# Editing a minibinder against an SRPBCC domain-containing protein

The target is an SRPBCC domain-containing protein from a Bacteroidota bacterium.

Target sequence: MTKTSLQQQTTIHALPSKVWKVLTHPSYVNQHLHDDGSIVSDWTEGSSIQKVEDTDETKQLIYVGRVLETVPGMLLKFSFREGDTSIYIITTYELIVAGDGVELKMKCEGFTATQTEYLIRVQQANLLLKKIKWLAEYS

Starting minibinder: SEEEEEEEEKERLEEYKEEMEELAEQIEKLIKQIEKELEELKEMKKKVKDDDDDDKEEKEEKIKALEEMIEDLEEQQEELEEQIEEIRKKLQ

Folding the sequences together gives this model.
Amino acid sequence: MTKTSLQQQTTIHALPSKVWKVLTHPSYVNQHLHDDGSIVSDWTEGSSIQKVEDTDETKQLIYVGRVLETVPGMLLKFSFREGDTSIYIITTYELIVAGDGVELKMKCEGFTATQTEYLIRVQQANLLLKKIKWLAEYS
Amino acid sequence: SEEEEEEEEKERLEEYKEEMEELAEQIEKLIKQIEKELEELKEMKKKVKDDDDDDKEEKEEKIKALEEMIEDLEEQQEELEEQIEEIRKKLQ
Repeated sequence: MTKTSLQQQTTIHALPSKVWKVLTHPSYVNQHLHDDGSIVSDWTEGSSIQKVEDTDETKQLIYVGRVLETVPGMLLKFSFREGDTSIYIITTYELIVAGDGVELKMKCEGFTATQTEYLIRVQQANLLLKKIKWLAEYS
Repeated sequence: SEEEEEEEEKERLEEYKEEMEELAEQIEKLIKQIEKELEELKEMKKKVKDDDDDDKEEKEEKIKALEEMIEDLEEQQEELEEQIEEIRKKLQ
């Protein structure tokens, strides 16, 4: 059986604005969106997502994705290249106010996975959500 | 015929063996990723311990949350290591 998307969620006891900062601000973004270099983006709808690679004596900007949709504090949808492949994963974060915190929903789509590869992707997603939760609640 | 049935059974066993080898490989990749994530969590824990700005109670809360994540991953790693050992026994 082949899977092409996953959805996971976590409850974060922090303000929506703090969760948004963790998702998009330069001081946090490389802790959860990592591809060997520094990730830069305006995080506005239509903007590129690029990584900065230092080579020898120059900096290079490499296109690695695009912001597809954004509603600050509520919704972030973007594409991001998986490693050095030609595969772009579309990730959607939804922030839903729930009690005194935020329900953060994460959907990833655009991959093709066997059942075992899918389970690996789900565990990776859950760990990522735990990192985002920790950053939002404690840093 | 019996000869055809034996050949079909042999092919099914070989396909099963290949599937189990692929599963073991996937589990090995997951185990390696968990090791990597454990290293990151332990580094984050060290940074919290070394942070002079936090008071003692805040440090203890942050460290406890990281320790729970580490313990959960260590348990998952143990379960996966047991699964791969079982697969390897079946392939012997």

The structures and binding effects here may look plausible, but all were computed and none measured.

## Trial 1

In silico, serine in place of Glu5, leucine in place of Gln26 and leucine in place of Ile27, all in the binder's first helix, raised affinity. Gln26 had hydrogen-bonded to the target's Glu117. Leu26 gave up that bond but kept the packing and also reached the target's Ile120, which Leu27 grazed. Ser5 lay outside the interface. Covering a greasy isoleucine may explain the gain, though no edit was tested alone. This design became the template, the running best on which further edits were made.

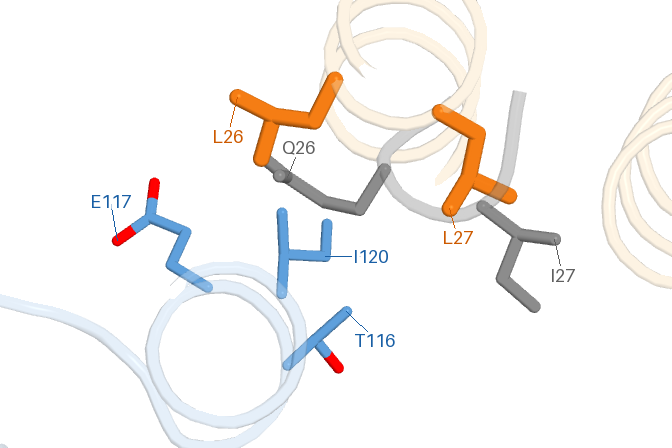
Leucines in place of Gln26 and Ile27 near the target's Thr116, Glu117 and Ile120, with old side chains gray, new ones orange and target residues blue. Here and below, any dashes link polar atoms that lie close in one sampled model; the description keeps to bonds found in a majority of the models.

## Trial 2

Isoleucine in place of Leu26, with alanine in place of both Glu61 and Met69, was strongly unfavorable for predicted binding. The variant could not be placed reliably on the target. In the template's second helix, Glu61 had rested against the target's Tyr138 and Met69 against its Lys130. Alanine is probably too short for either job, and isoleucine's branching may also have disturbed the fit at 26.

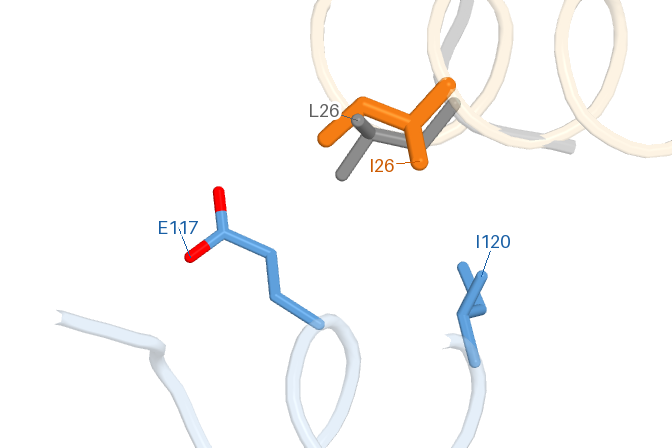
Isoleucine in place of Leu26, overlaid on the earlier pose beside the target's Glu117 and Ile120.

## Trial 3

The computed verdict on phenylalanine in place of Leu26, serine in place of Glu40 and glutamine in place of Leu66 was greatly reduced binding. No dependable binding mode emerged. Serine could not reproduce Glu40's salt bridge to the target's Lys131, and polar glutamine seems a poor substitute for the leucine lying against the target's Trp134. The effect of the bulkier ring at 26 could not be separated out.

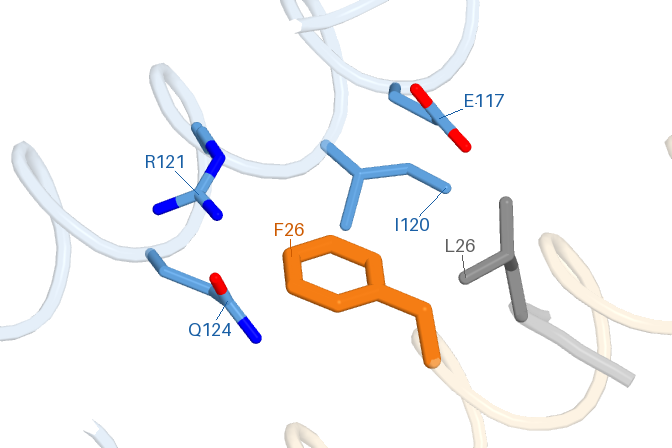
Phenylalanine in place of Leu26, overlaid on the earlier pose near the target's Glu117, Ile120, Arg121 and Gln124.

## Trial 4

The model's guess was that glycine in place of Glu8, arginine in place of Lys36 and leucine in place of Glu58 strengthened binding. None of these positions held a lasting contact with the target before or after, and the binder's Gln33 even lost its packing against the target's Gln124. The contacts did not explain the gain. All three edits entered the template.

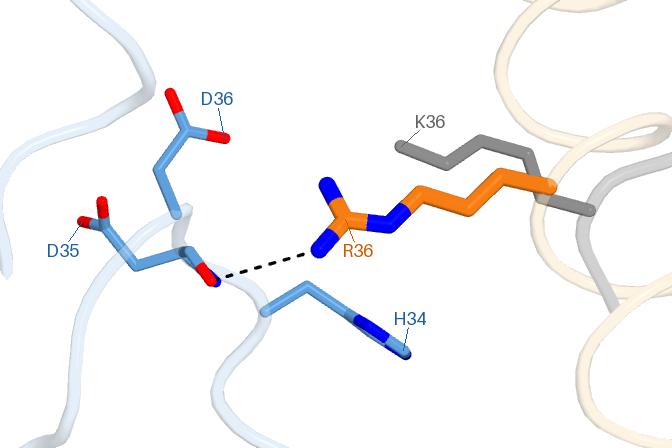
Arginine in place of Lys36, with the target's His34, Asp35 and Asp36.

## Trial 5

Isoleucine in place of Glu37, with tyrosine in place of both Glu61 and Leu66, probably made a worse binder, by prediction. Glu37 had formed a salt bridge with the target's Lys131 and a hydrogen bond with its His34, and isoleucine could offer neither. Tyr61 still lay against the target's Tyr138 but lacked the glutamate's hydrogen bond, while Tyr66 traded packing on the target's Trp134 for a bond to the Tyr138 backbone.

The binder shifted, gaining some packing along its first helix but pulling its Met44 and Val48 off Trp134. The losses apparently outweighed the gains, so the template stayed.

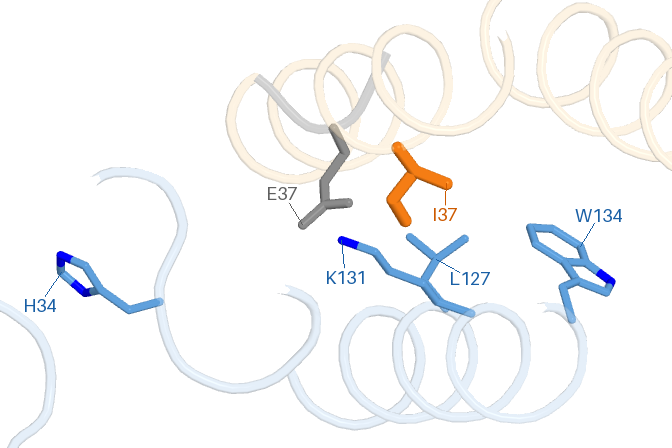
Isoleucine in place of Glu37, among the target's His34, Leu127, Lys131 and Trp134.

## Trial 6

Valine in place of Leu30, phenylalanine in place of Leu66 and alanine in place of Asp72 severely impaired modelled binding. The complex was too uncertain to read new contacts from. Alanine removed the charge that had paired with the target's Lys130. Valine may have fallen short of the target's Ile120, and a rigid ring may not have fitted where Leu66 met its Trp134.

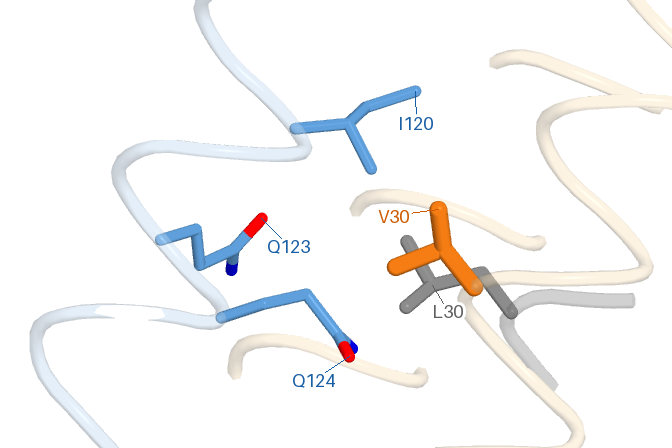
Valine in place of Leu30, overlaid on the earlier pose by the target's Ile120, Gln123 and Gln124.

## Trial 7

In silico, histidine in place of Leu23, arginine in place of Leu27 and glycine in place of Glu61 lowered affinity. Leu23 had packed against the target's Thr116, whereas histidine only brushed its Glu117. Arg27 left the target's Ile120 for a faint touch on Thr116. With no side chain, Gly61 lost the hydrogen bond and most of the contact with the target's Tyr138, and the binder's Gln76 came away from the target's Gln123. The interface seems to have loosened at both ends.

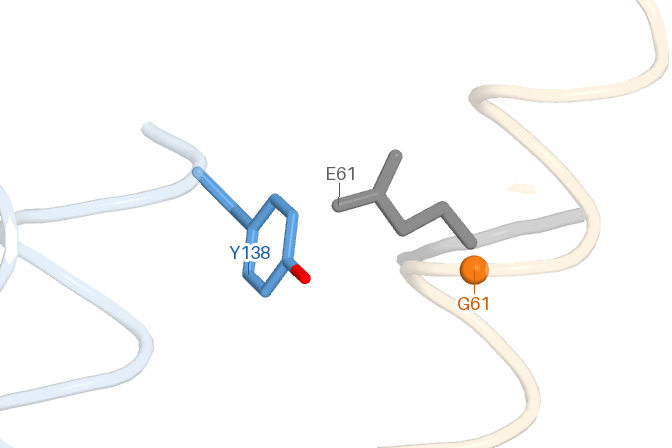
Glycine in place of Glu61, beside the target's Tyr138.

## Trial 8

Tryptophan in place of Glu61, histidine in place of Ala65 and serine in place of Gln76 were predicted to be highly unfavorable together. No trustworthy complex was found. Ala65 had sat just within reach of the target's Trp134 and Tyr138, so new rings at 61 and 65 may have crowded that aromatic pair. Serine was also probably too short to meet the target's Gln123 as Gln76 had.

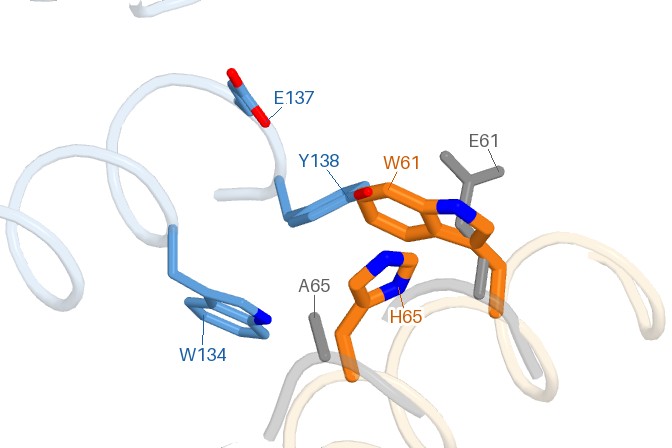
Tryptophan in place of Glu61 and histidine in place of Ala65, overlaid on the earlier pose near the target's Trp134, Glu137 and Tyr138.

## Trial 9

For glutamate in place of Arg36, arginine in place of Glu37 and phenylalanine in place of Gln76, the predicted verdict was much weaker binding. The binder's position was left unresolved. Reversing the charge at 37 would set a positive group opposite the target's Lys131, a likely source of repulsion. Arg36 had no stable contact to lose, while the ring at 76 replaced a polar neighbor of the target's Gln123.

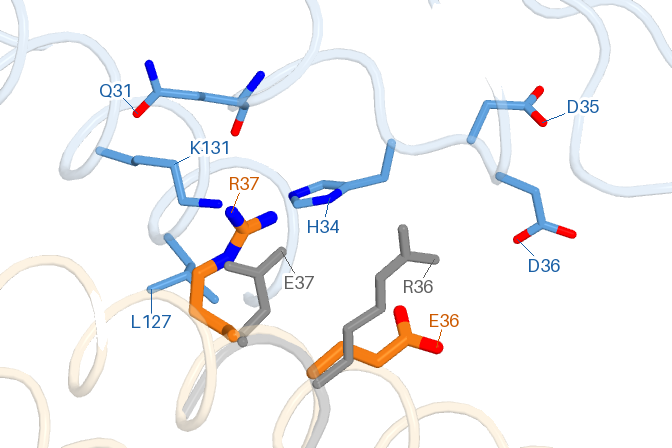
Arginine in place of Glu37 and glutamate in place of Arg36, overlaid on the earlier pose near the target's His34, Asp35, Asp36 and Lys131.

## Trial 10

The computed guess was that aspartate in place of Leu27, methionine in place of Leu30 and leucine in place of Glu61 weakened binding. Met30 extended its packing beyond the target's Ile120 to Gln123 and Gln124, and the binder's Glu40 gained a hydrogen bond to the target's His34. However, Leu61 lost hold of the target's Tyr138, and Asp27 put a charge beside the nonpolar Ile120. Those costs may have masked any benefit from methionine.

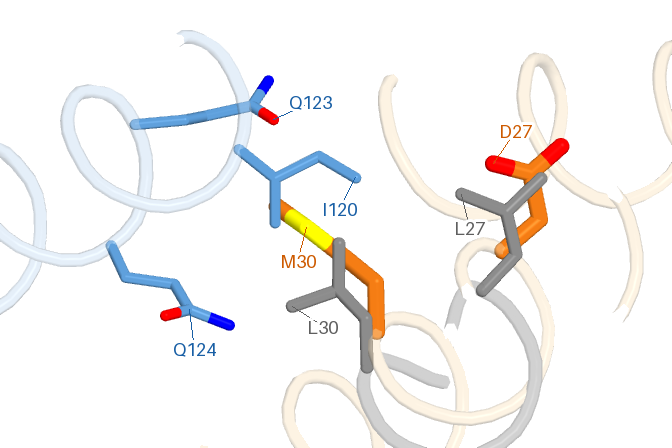
Methionine in place of Leu30 and aspartate in place of Leu27, facing the target's Ile120, Gln123 and Gln124.

## Trial 11

Alanine in place of Leu27, methionine in place of Gln33 and leucine in place of Glu40 gave what was predicted to be a poorer binder. Ala27 no longer reached the target's Ile120. Met33 skimmed the target's Gln124 without the glutamine's hydrogen bond, and Leu40 leaned on the target's Lys131 without pairing with its charge. Nonpolar contact seemed a poor exchange for these polar partnerships.

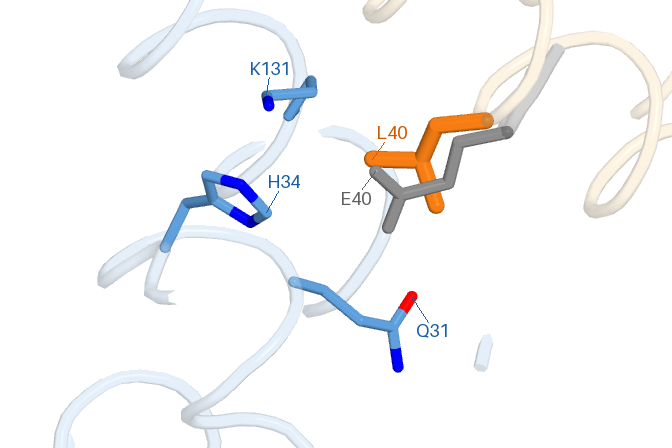
Leucine in place of Glu40, near the target's Gln31, His34 and Lys131.

## Trial 12

Tyrosine in place of both Lys62 and Leu66, with aspartate in place of Leu73, sharply impaired predicted binding. The model found no convincing arrangement. Lys62 had lain along the target's Trp134 and Tyr138 and hydrogen-bonded to both, with Leu66 also against Trp134, so two tyrosines may have overfilled the space. Asp73 brought a charge to where leucine had met the target's hydrophobic Leu127.

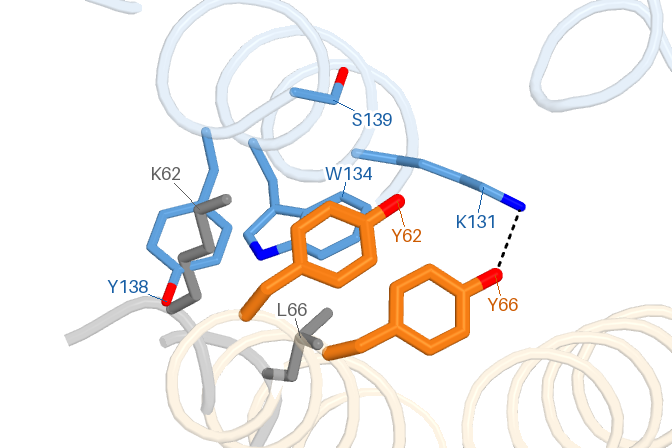
Tyrosines in place of Lys62 and Leu66, with the target's Lys131, Trp134, Tyr138 and Ser139.

## Trial 13

In silico, glycine in place of Glu19, tyrosine in place of Leu30 and glycine in place of Ala65 raised affinity by a large margin. Tyr30 kept the leucine's contact with the target's Ile120 and also spread onto its Gln124. Position 19 stayed clear of the target, while Gly65 still grazed the target's Trp134 but no longer its Tyr138. The broad tyrosine ring is the most visible explanation, although the glycines may have contributed. This became the new template.

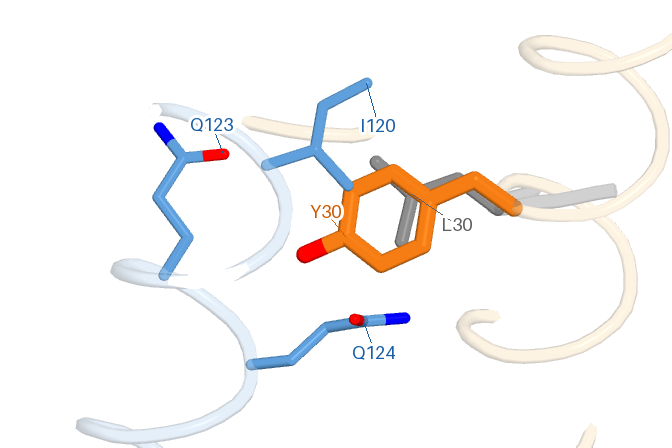
Tyrosine in place of Leu30, by the target's Ile120, Gln123 and Gln124.

## Trial 14

Lysine in place of Glu40, glycine in place of Lys62 and alanine in place of Leu73 were very unfavorable for modelled binding. The binder adopted a different pose. Lys40, now matching the charge of the target's Lys131, lost the salt bridge, and Ala73 lost the target's Leu127. Gly62 kept its backbone hydrogen bond to the target's Trp134 but none of the lysine's packing, suggesting that the long side chain mattered.

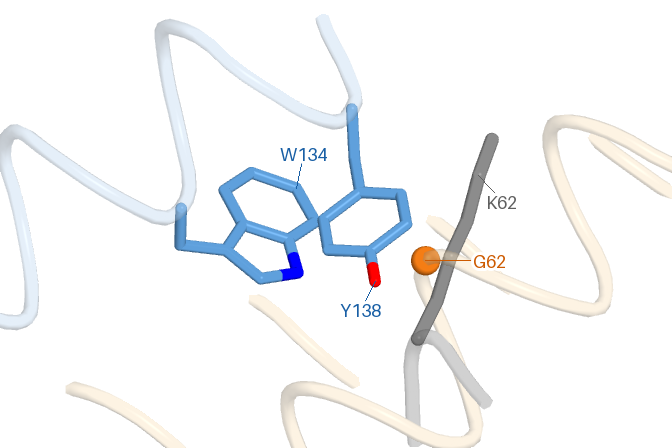
Glycine in place of Lys62, beside the target's Trp134 and Tyr138.

## Trial 15

The modelled verdict on alanine in place of Leu27, aspartate in place of Glu37 and valine in place of Gln83 was reduced binding. Asp37 still touched the target's Leu127 but, despite keeping the negative charge, lost the salt bridge to its Lys131. It was probably one carbon too short. Ala27 again gave up the light contact with the target's Ile120, and position 83 remained outside the interface.

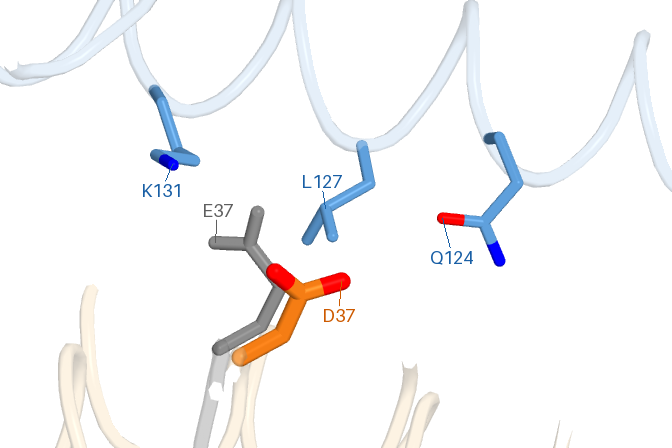
Aspartate in place of Glu37, near the target's Gln124, Leu127 and Lys131.

## Trial 16

The model's guess was that arginine in place of Glu61, phenylalanine in place of Leu66 and serine in place of Gln83 weakened binding drastically. It could not settle on a credible complex. Gln83 had made no lasting contact, so suspicion fell on the loss of Glu61's fit with the target's Tyr138 and the added bulk beside its Trp134. Every variant that changed 61 or 66 fell behind its template, though always with other edits present.

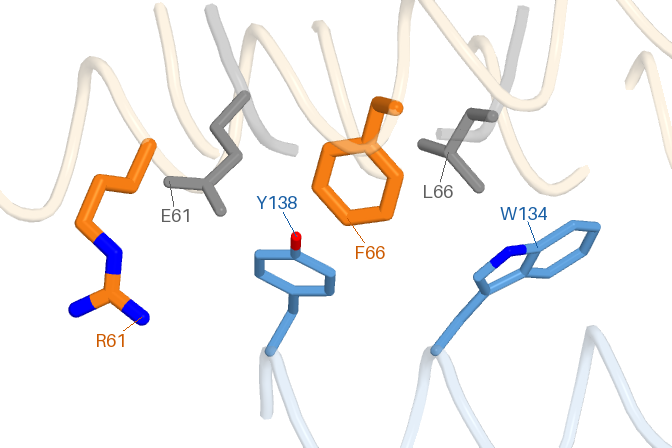
Arginine in place of Glu61 and phenylalanine in place of Leu66, with the target's Trp134 and Tyr138.

## Trial 17

Leucine in place of Gln33, tyrosine in place of Val48 and leucine in place of Gln83 made a far worse binder, by prediction. Leu33 could not hydrogen-bond to the target's Gln124, and Leu83 made no steady contact. Tyr48 met the target's Trp134 as valine had, and the binder's Leu26 gained packing on the target's Ile120. On the second helix, however, Met69 lost the target's Leu127 and Lys131, and Gln76 lost its Gln123. The larger residue at 48 may have nudged that helix away.

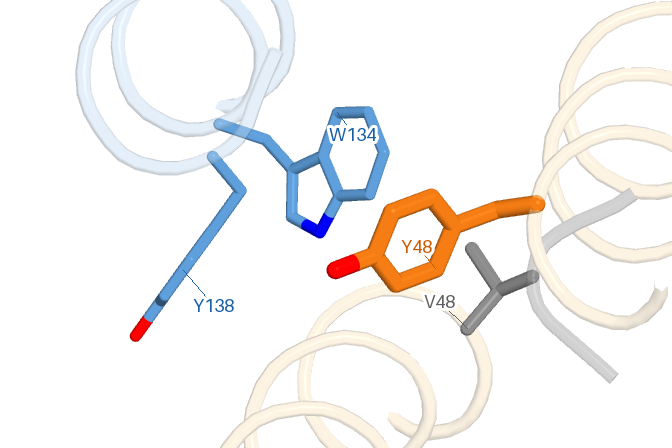
Tyrosine in place of Val48, next to the target's Trp134 and Tyr138.

## What the predictions favor

The best design came from trial 13 and carried the edits of trials 1, 4 and 13. Its predicted binding was far better than the starting design's, and its interface was modelled with confidence.

Final minibinder: SEEESEEGEKERLEEYKEGMEELAELLEKYIKQIERELEELKEMKKKVKDDDDDDKELKEEKIKGLEEMIEDLEEQQEELEEQIEEIRKKLQ

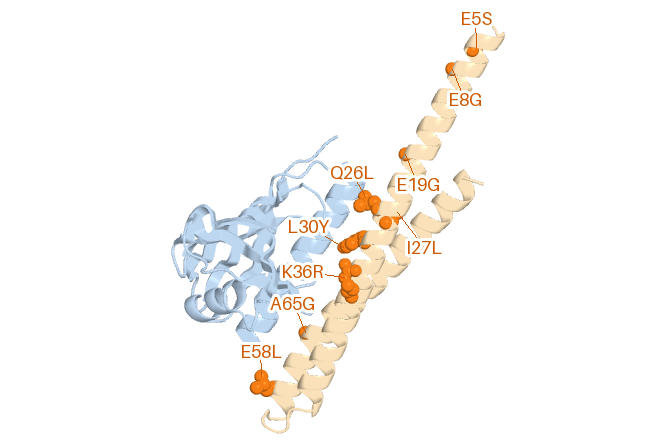
The whole final complex, with the target pale blue, the binder pale orange and side chains that differ from the start as orange spheres.

Because edits came in groups, each single-position preference is an inference. At one end of the interface, the predictions favored hydrophobic cover: binder leucines at 23 and 26 against the target's Thr116 and Glu117, another at 27, and tyrosine at 30 across its Ile120 and Gln124.

In the middle, they favored matched polar partners. The binder's Gln33 bonded to the target's Gln124, full-length glutamates at 37 and 40 paired with its Lys131, and Asp72 paired with its Lys130. Alongside these, the binder's Leu73 and flexible Met69 covered the target's Leu127, and Gln76 rested on its Gln123.

At the other end, the target's Trp134 and Tyr138 were best served by the binder's Met44, Val48, Glu61, Lys62 and Leu66, with a very small residue at 65. The predictions argued against adding rings around this aromatic pair, trimming the long side chains that hold it, placing charges beside the target's Ile120 or Leu127, and shortening, neutralizing or reversing the acids that face its lysines.